# Minibinder variants against peptidyl-tRNA hydrolase

The target was peptidyl-tRNA hydrolase from ants (Formicidae).

Target sequence: MIDFRKISELNKQIIYNRRNKKFRMIKNRAGLDEYVFYSILNTDIPMELGVTASTITRGILGLYNKLANDRTKNPYIVQWQNSGEHIIVLRGYDHKHLKYLENETKFAALGTHAIYHRWYHNRIMIVLSVFGRKEEIEDVFDGLSYLR

Starting binder sequence: SLTVAEIALQVLRKYKEAKAAAKAAGEESEDDDELDAGTDEEEVDLDNGGGGSPIDRKLMKFLREVLAQ

Co-folded model of the target and the binder:
Amino acid sequence: MIDFRKISELNKQIIYNRRNKKFRMIKNRAGLDEYVFYSILNTDIPMELGVTASTITRGILGLYNKLANDRTKNPYIVQWQNSGEHIIVLRGYDHKHLKYLENETKFAALGTHAIYHRWYHNRIMIVLSVFGRKEEIEDVFDGLSYLR
Amino acid sequence: SLTVAEIALQVLRKYKEAKAAAKAAGEESEDDDELDAGTDEEEVDLDNGGGGSPIDRKLMKFLREVLAQ
Repeated sequence: MIDFRKISELNKQIIYNRRNKKFRMIKNRAGLDEYVFYSILNTDIPMELGVTASTITRGILGLYNKLANDRTKNPYIVQWQNSGEHIIVLRGYDHKHLKYLENETKFAALGTHAIYHRWYHNRIMIVLSVFGRKEEIEDVFDGLSYLR
Repeated sequence: SLTVAEIALQVLRKYKEAKAAAKAAGEESEDDDELDAGTDEEEVDLDNGGGGSPIDRKLMKFLREVLAQ
């Protein structure tokens, strides 16, 4: 026998949890927003693990220094430092994909820094680093796979 | 074992610690000027192993230290 009172209570609990999650996000935005670095790696370019890690670090460091030296952005860098220094690395498909993501993140007014590989008279974006509120960045990067 | 993100964070921390130690000692290097410019983009040369510049060599040194832990 299905207990309709128990089903009703579960539905109320789900609505309550959704409301509290939304309320918690608003409160965090007002004073304790989570800031994060994302790096998007061009997986169409073969690189050894050491080169991959070094290049991602250089991209994050370049962005960090740009923002830490910016009077208006420095407080968000400090908040990132105090909230766990979270860094997320995602897999990008190729140069065109990273270029598209750069345009989207610049349009969203997020901090960005790009690492290119020079190829004769051309250049290929190999790492895109982005800094901002986690909530804003996740919208742009929805569906990308993590790099292990 | 460490993820790429964890490796990058540890290398970044070593770089920041070394820069703070050098500043406290009154010793700043020329690679600090390169990074302090605050640009939107950089180029690297992967054909030479990605490590020809002074900052790349310093980052590779810290990377080796992190991976040896």

All structures and binding effects here were predicted rather than measured, and are best read as plausible estimates.

## 1. E42T

E42T outperformed the starting design in silico and became the incumbent. On the binder's strand, Glu42 had formed a salt bridge with target Arg58. Threonine gave this up but kept the hydrogen bond to target His113, the contact with Ile115 and the backbone pairing with Ala114 and Tyr116. Its branched side chain favors an extended backbone, which may have steadied that pairing.

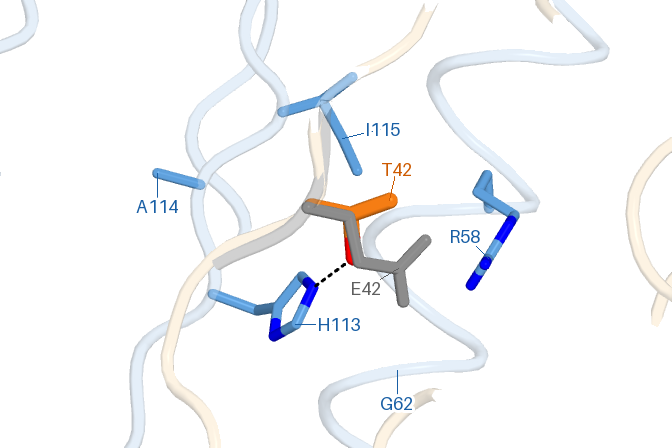
E42T, with the old side chain in gray, the new one in orange and target residues, including Arg58, His113 and Ile115, in blue. Throughout, dashed lines are the polar contacts of just the one model drawn; a bond that most other predictions lack is treated as absent in the text.

## 2. D36E

With D36E, predicted binding was about the same, and the incumbent stayed. Asp36, in a binder loop, had only grazed target Asn65, and the longer glutamate found no lasting partner. The position seemed to contribute little with either acid.

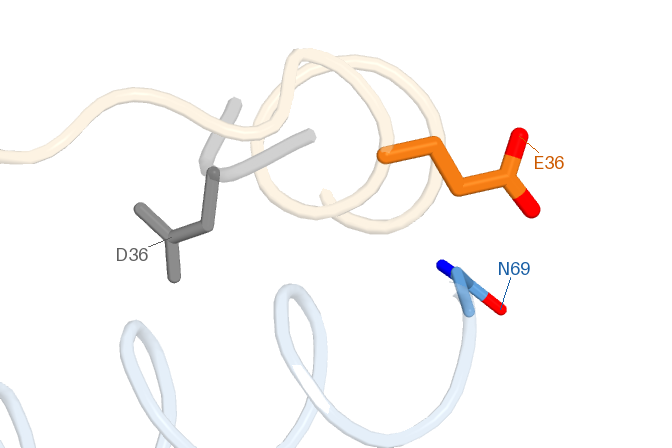
D36E near target Asn69, with the old binder overlaid on the new pose.

## 3. I55T

I55T performed on a par with the incumbent in silico and was not kept. Both side chains lay against target Arg58 from the binder's third helix, so this contact apparently did not need isoleucine's larger hydrophobic surface.

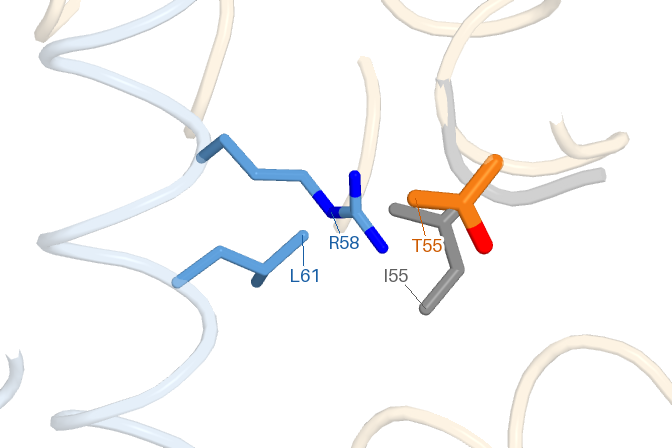
I55T beside target Arg58 and Leu61.

## 4. E41W

The E41W design was expected to be a weaker binder than the incumbent and was dropped. Glu41, on the binder's strand, had rested against target Ala114 and Tyr116 and paired with Arg123. Tryptophan instead met target Arg58, Leu61 and Gly62, while binder Asp40 lost its salt bridges to target Lys66 and Lys106. The new contacts probably could not repay the loss of these charge pairs.

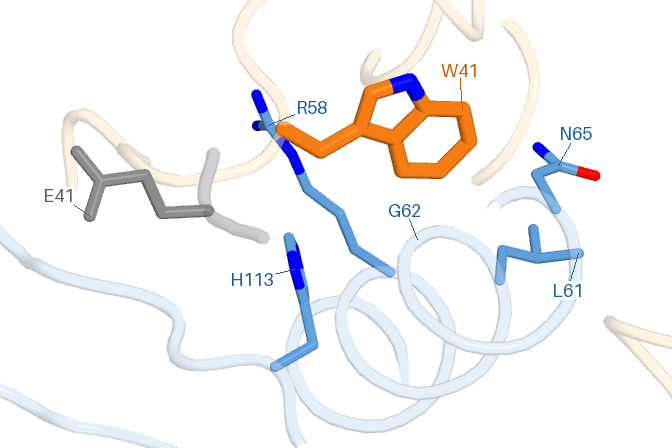
E41W with target Arg58, Leu61, Gly62 and His113, the old binder superimposed on the new pose.

## 5. M60F

M60F made no appreciable difference in silico, so methionine stayed. In the binder's third helix, Met60 had just brushed target Ser54. Phenylalanine made fuller contact, but a small polar serine presumably offered the ring little to bury.

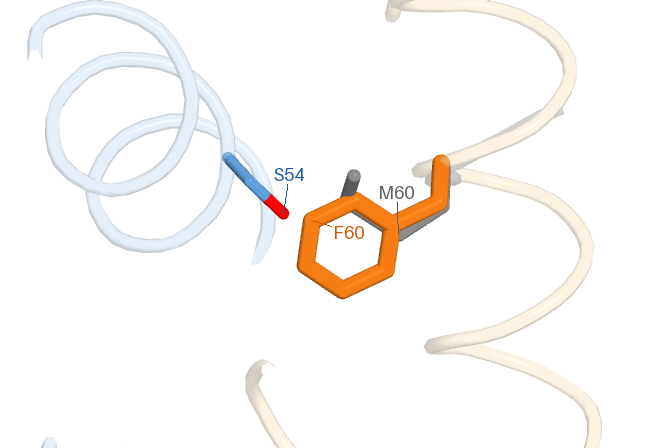
M60F next to target Ser54.

## 6. Y15F

Y15F was expected to bind about as well as the incumbent and was set aside. Either ring reached target Leu61 from the binder's first helix, suggesting that the tyrosine hydroxyl was dispensable at this nonpolar contact.

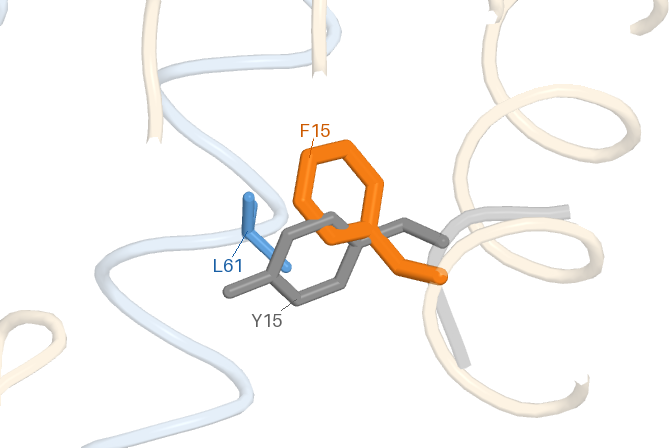
Y15F against target Leu61.

## 7. L9F

L9F underperformed the incumbent in silico and was discarded. Like leucine, phenylalanine touched target Glu85 and Ile87, but its neighbors on the binder's first helix lost contacts: Ala5 with target Ile87, Lys16 with target Tyr64, and Arg13 its salt bridge with target Glu85. The bulkier ring may have nudged the helix away from the surface.

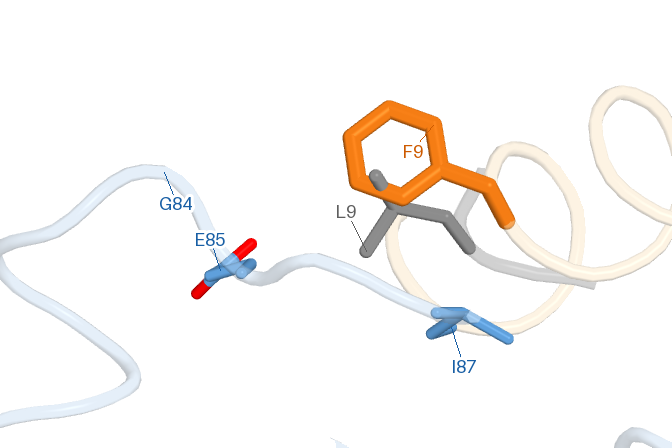
L9F among target Gly84, Glu85 and Ile87.

## 8. L63A

L63A gave what was expected to be a stronger binder, and it joined E42T in the new incumbent. Alanine preserved leucine's contact between the binder's third helix and target Gly50. Meanwhile, in the first helix, binder Ala8 gained contact with target Ile56 and a backbone hydrogen bond to target Thr57, which binder Leu12 now also reached. Glycine leaves a helix surface flat, so a small residue opposite it may have let the binder's helices settle closer.

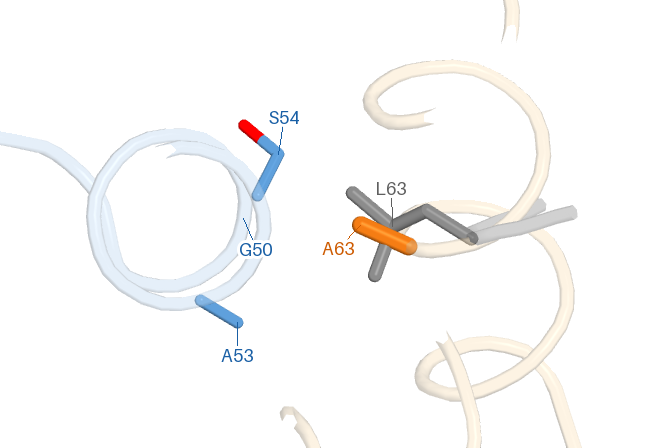
L63A facing target Gly50, Ala53 and Ser54.

## 9. T39W

In silico, T39W underperformed the new incumbent and was not retained. Thr39, in the loop before the binder's strand, had made a backbone hydrogen bond to target Lys66. Tryptophan lay against target Leu61 and Asn65 instead, and binder Leu12 lost contact with that leucine. As with E41W, binder Asp40 lost its salt bridges to target Lys66 and Lys106, suggesting that a large ring on either side disturbed it.

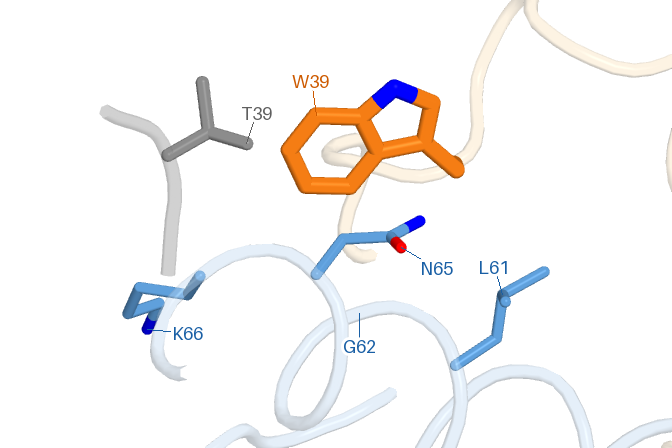
T39W with target Leu61, Asn65 and Lys66, the old binder overlaid on the new pose.

## 10. I55T

Tried again, now alongside L63A, I55T roughly matched the incumbent in silico, and isoleucine remained. Binder Ile55 had leaned on target Arg58, whereas threonine only skimmed that residue and target Leu61. Loosening this contact at no evident cost pointed to a minor role for it.

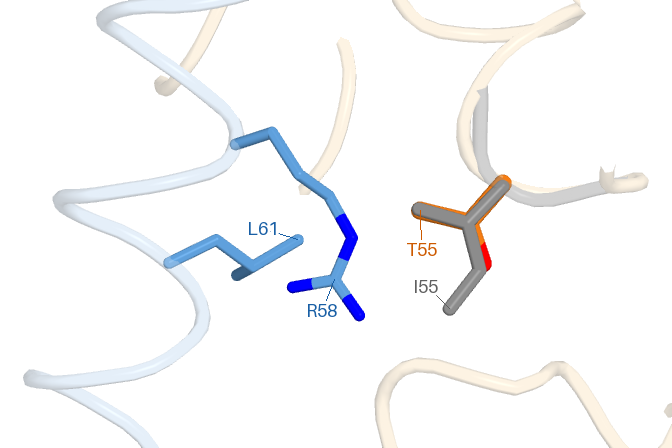
I55T in the L63A background, near target Arg58 and Leu61.

## 11. A8R

A8R was expected to be a far weaker binder than the incumbent and was rejected. Ala8, in the binder's first helix, had sat against target Ile56 with a backbone hydrogen bond to Thr57. Arginine spread across target Ala53, Ile56 and Ile87 without that bond. Binder Ala5 and Leu9 both lost target Ile87, and binder Arg13 lost its salt bridge to target Glu85. A long, charged side chain in this largely nonpolar space probably pried the helix out of position.

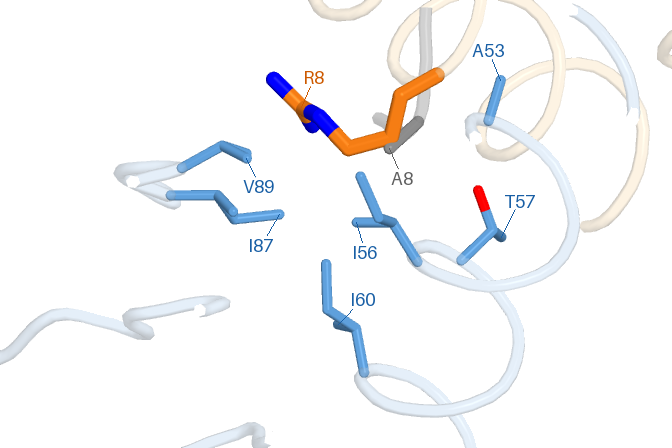
A8R amid target Ala53, Ile56, Thr57 and Ile87.

## 12. I7L

I7L left predicted binding essentially unchanged and was not adopted. From the binder's first helix, Ile7 had touched target Leu49 and Ala53, while leucine kept only Leu49. Gains elsewhere, including binder Val4 reaching target Val89, may have balanced the loss.

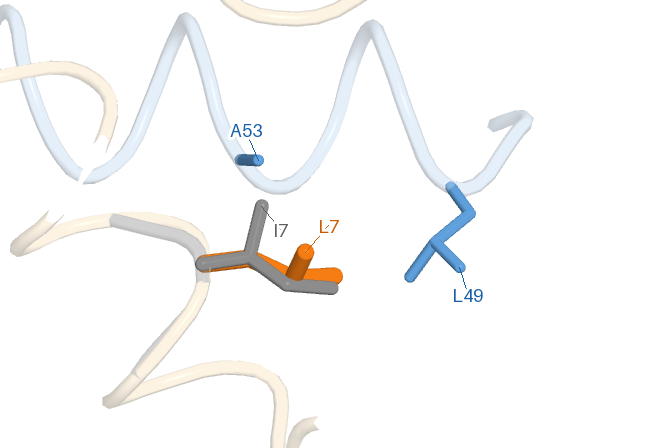
I7L alongside target Leu49 and Ala53.

## 13. L59Q

L59Q underperformed by a wide margin in silico, leaving the incumbent in place. Leu59, in the binder's third helix, had spanned target Ser54, Thr57 and Arg58, and glutamine held only Arg58. Although those target residues are polar, their carbon atoms can form a ledge for leucine, which a polar amide probably covered poorly.

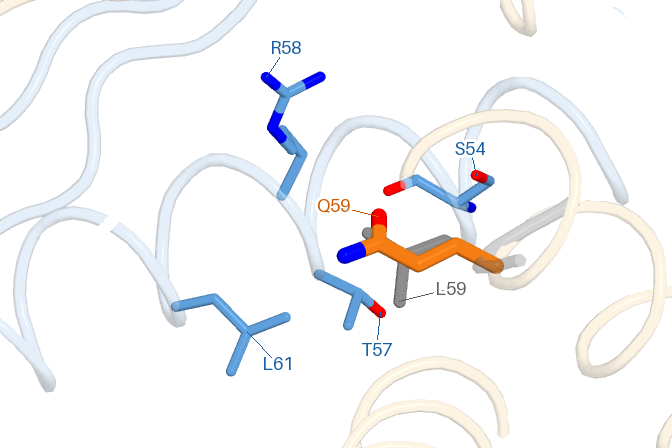
L59Q opposite target Ser54, Thr57 and Arg58.

## 14. V4W

The V4W design came out level with the incumbent in silico and was not carried forward. Val4, at the start of the binder's first helix, had contacted target Leu147 and hydrogen-bonded to the backbone of Arg148. Tryptophan also reached target Leu49, Thr52, Ala53 and Val89, but binder Ile7 lost its hold on target Leu49 and Ala53. The ring seemed partly to take over surface that a neighbor had already covered.

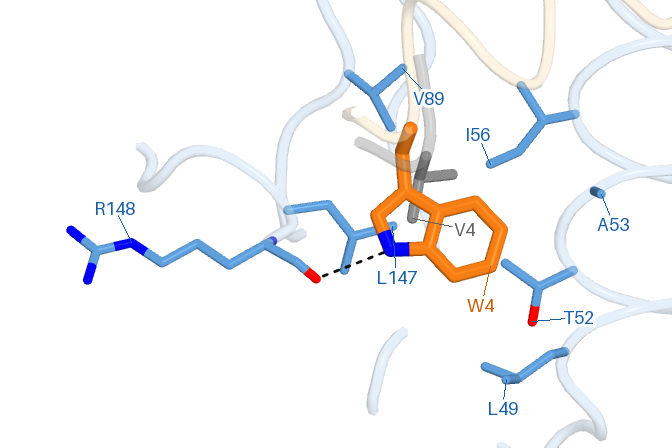
V4W with target Leu49, Thr52, Ala53, Val89, Leu147 and Arg148.

## 15. L12Y

L12Y was expected to be neither a stronger nor a weaker binder, and the incumbent stood. Leu12, in the binder's first helix, had bridged target Thr57 and Leu61; tyrosine kept Leu61 and traded Thr57 for Trp80. Binder Lys16 gained a hydrogen bond to target Tyr64 but lost its salt bridge to target Glu85, so the exchanges may have cancelled out.

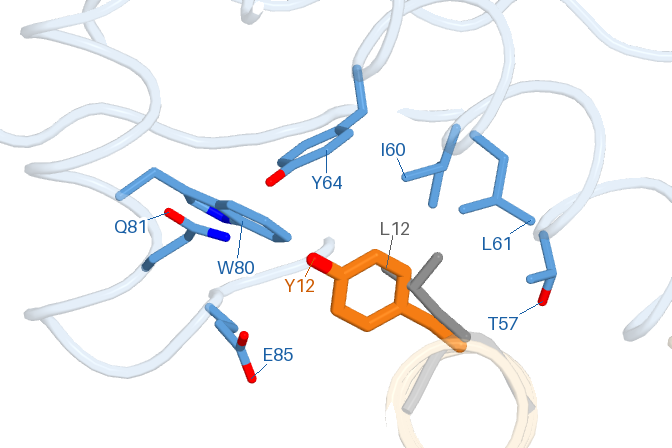
L12Y near target Thr57, Leu61, Tyr64 and Trp80.

## 16. V11I

V11I performed much like the incumbent in silico and was not taken up. Val11, in the binder's first helix, had touched target Thr57, and isoleucine extended to Ala53 and Ser54 as well. Binder Leu59 lost its own contact with that serine, perhaps offsetting the gain.

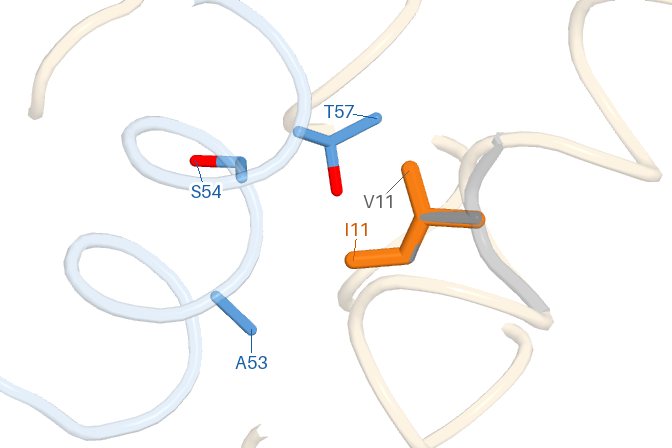
V11I beside target Ala53, Ser54 and Thr57.

## The best design and what the target favored

The best design overall was E42T/L63A. It was expected to be a far stronger binder than the starting design, and its interface was predicted with confidence.

Final binder sequence: SLTVAEIALQVLRKYKEAKAAAKAAGEESEDDDELDAGTDETEVDLDNGGGGSPIDRKLMKFAREVLAQ

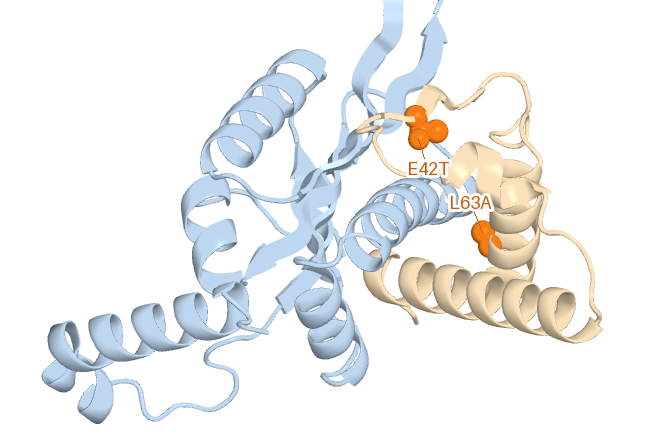
The whole final complex, with the target in pale blue, the binder in pale orange and the E42T/L63A side chains as orange spheres.

The predictions favored a binder strand paired with the backbone of target Ala114 and Tyr116, with threonine rather than glutamate at position 42. Acids flanked it: binder Asp40 paired with target Lys66 and Lys106, Glu41 with target Arg123, and Glu43 with target Arg118.

On the binder's helices, they favored small side chains at position 8, against target Ile56 and Thr57, and at 63, against target Gly50. Leucine was preferred at 59, across target Ser54, Thr57 and Arg58, and at 9, beside target Ile87, where it left binder Arg13 paired with target Glu85.

The changes most to avoid were arginine at binder position 8 and glutamine at 59, followed by large aromatics at 9, 39 and 41. Binder positions 4, 7, 11, 12, 15, 36, 55 and 60 tolerated the substitutions tried without benefiting. Touching more of the target did not by itself improve predicted binding, so the predictions favored side chains that fit without displacing their neighbors.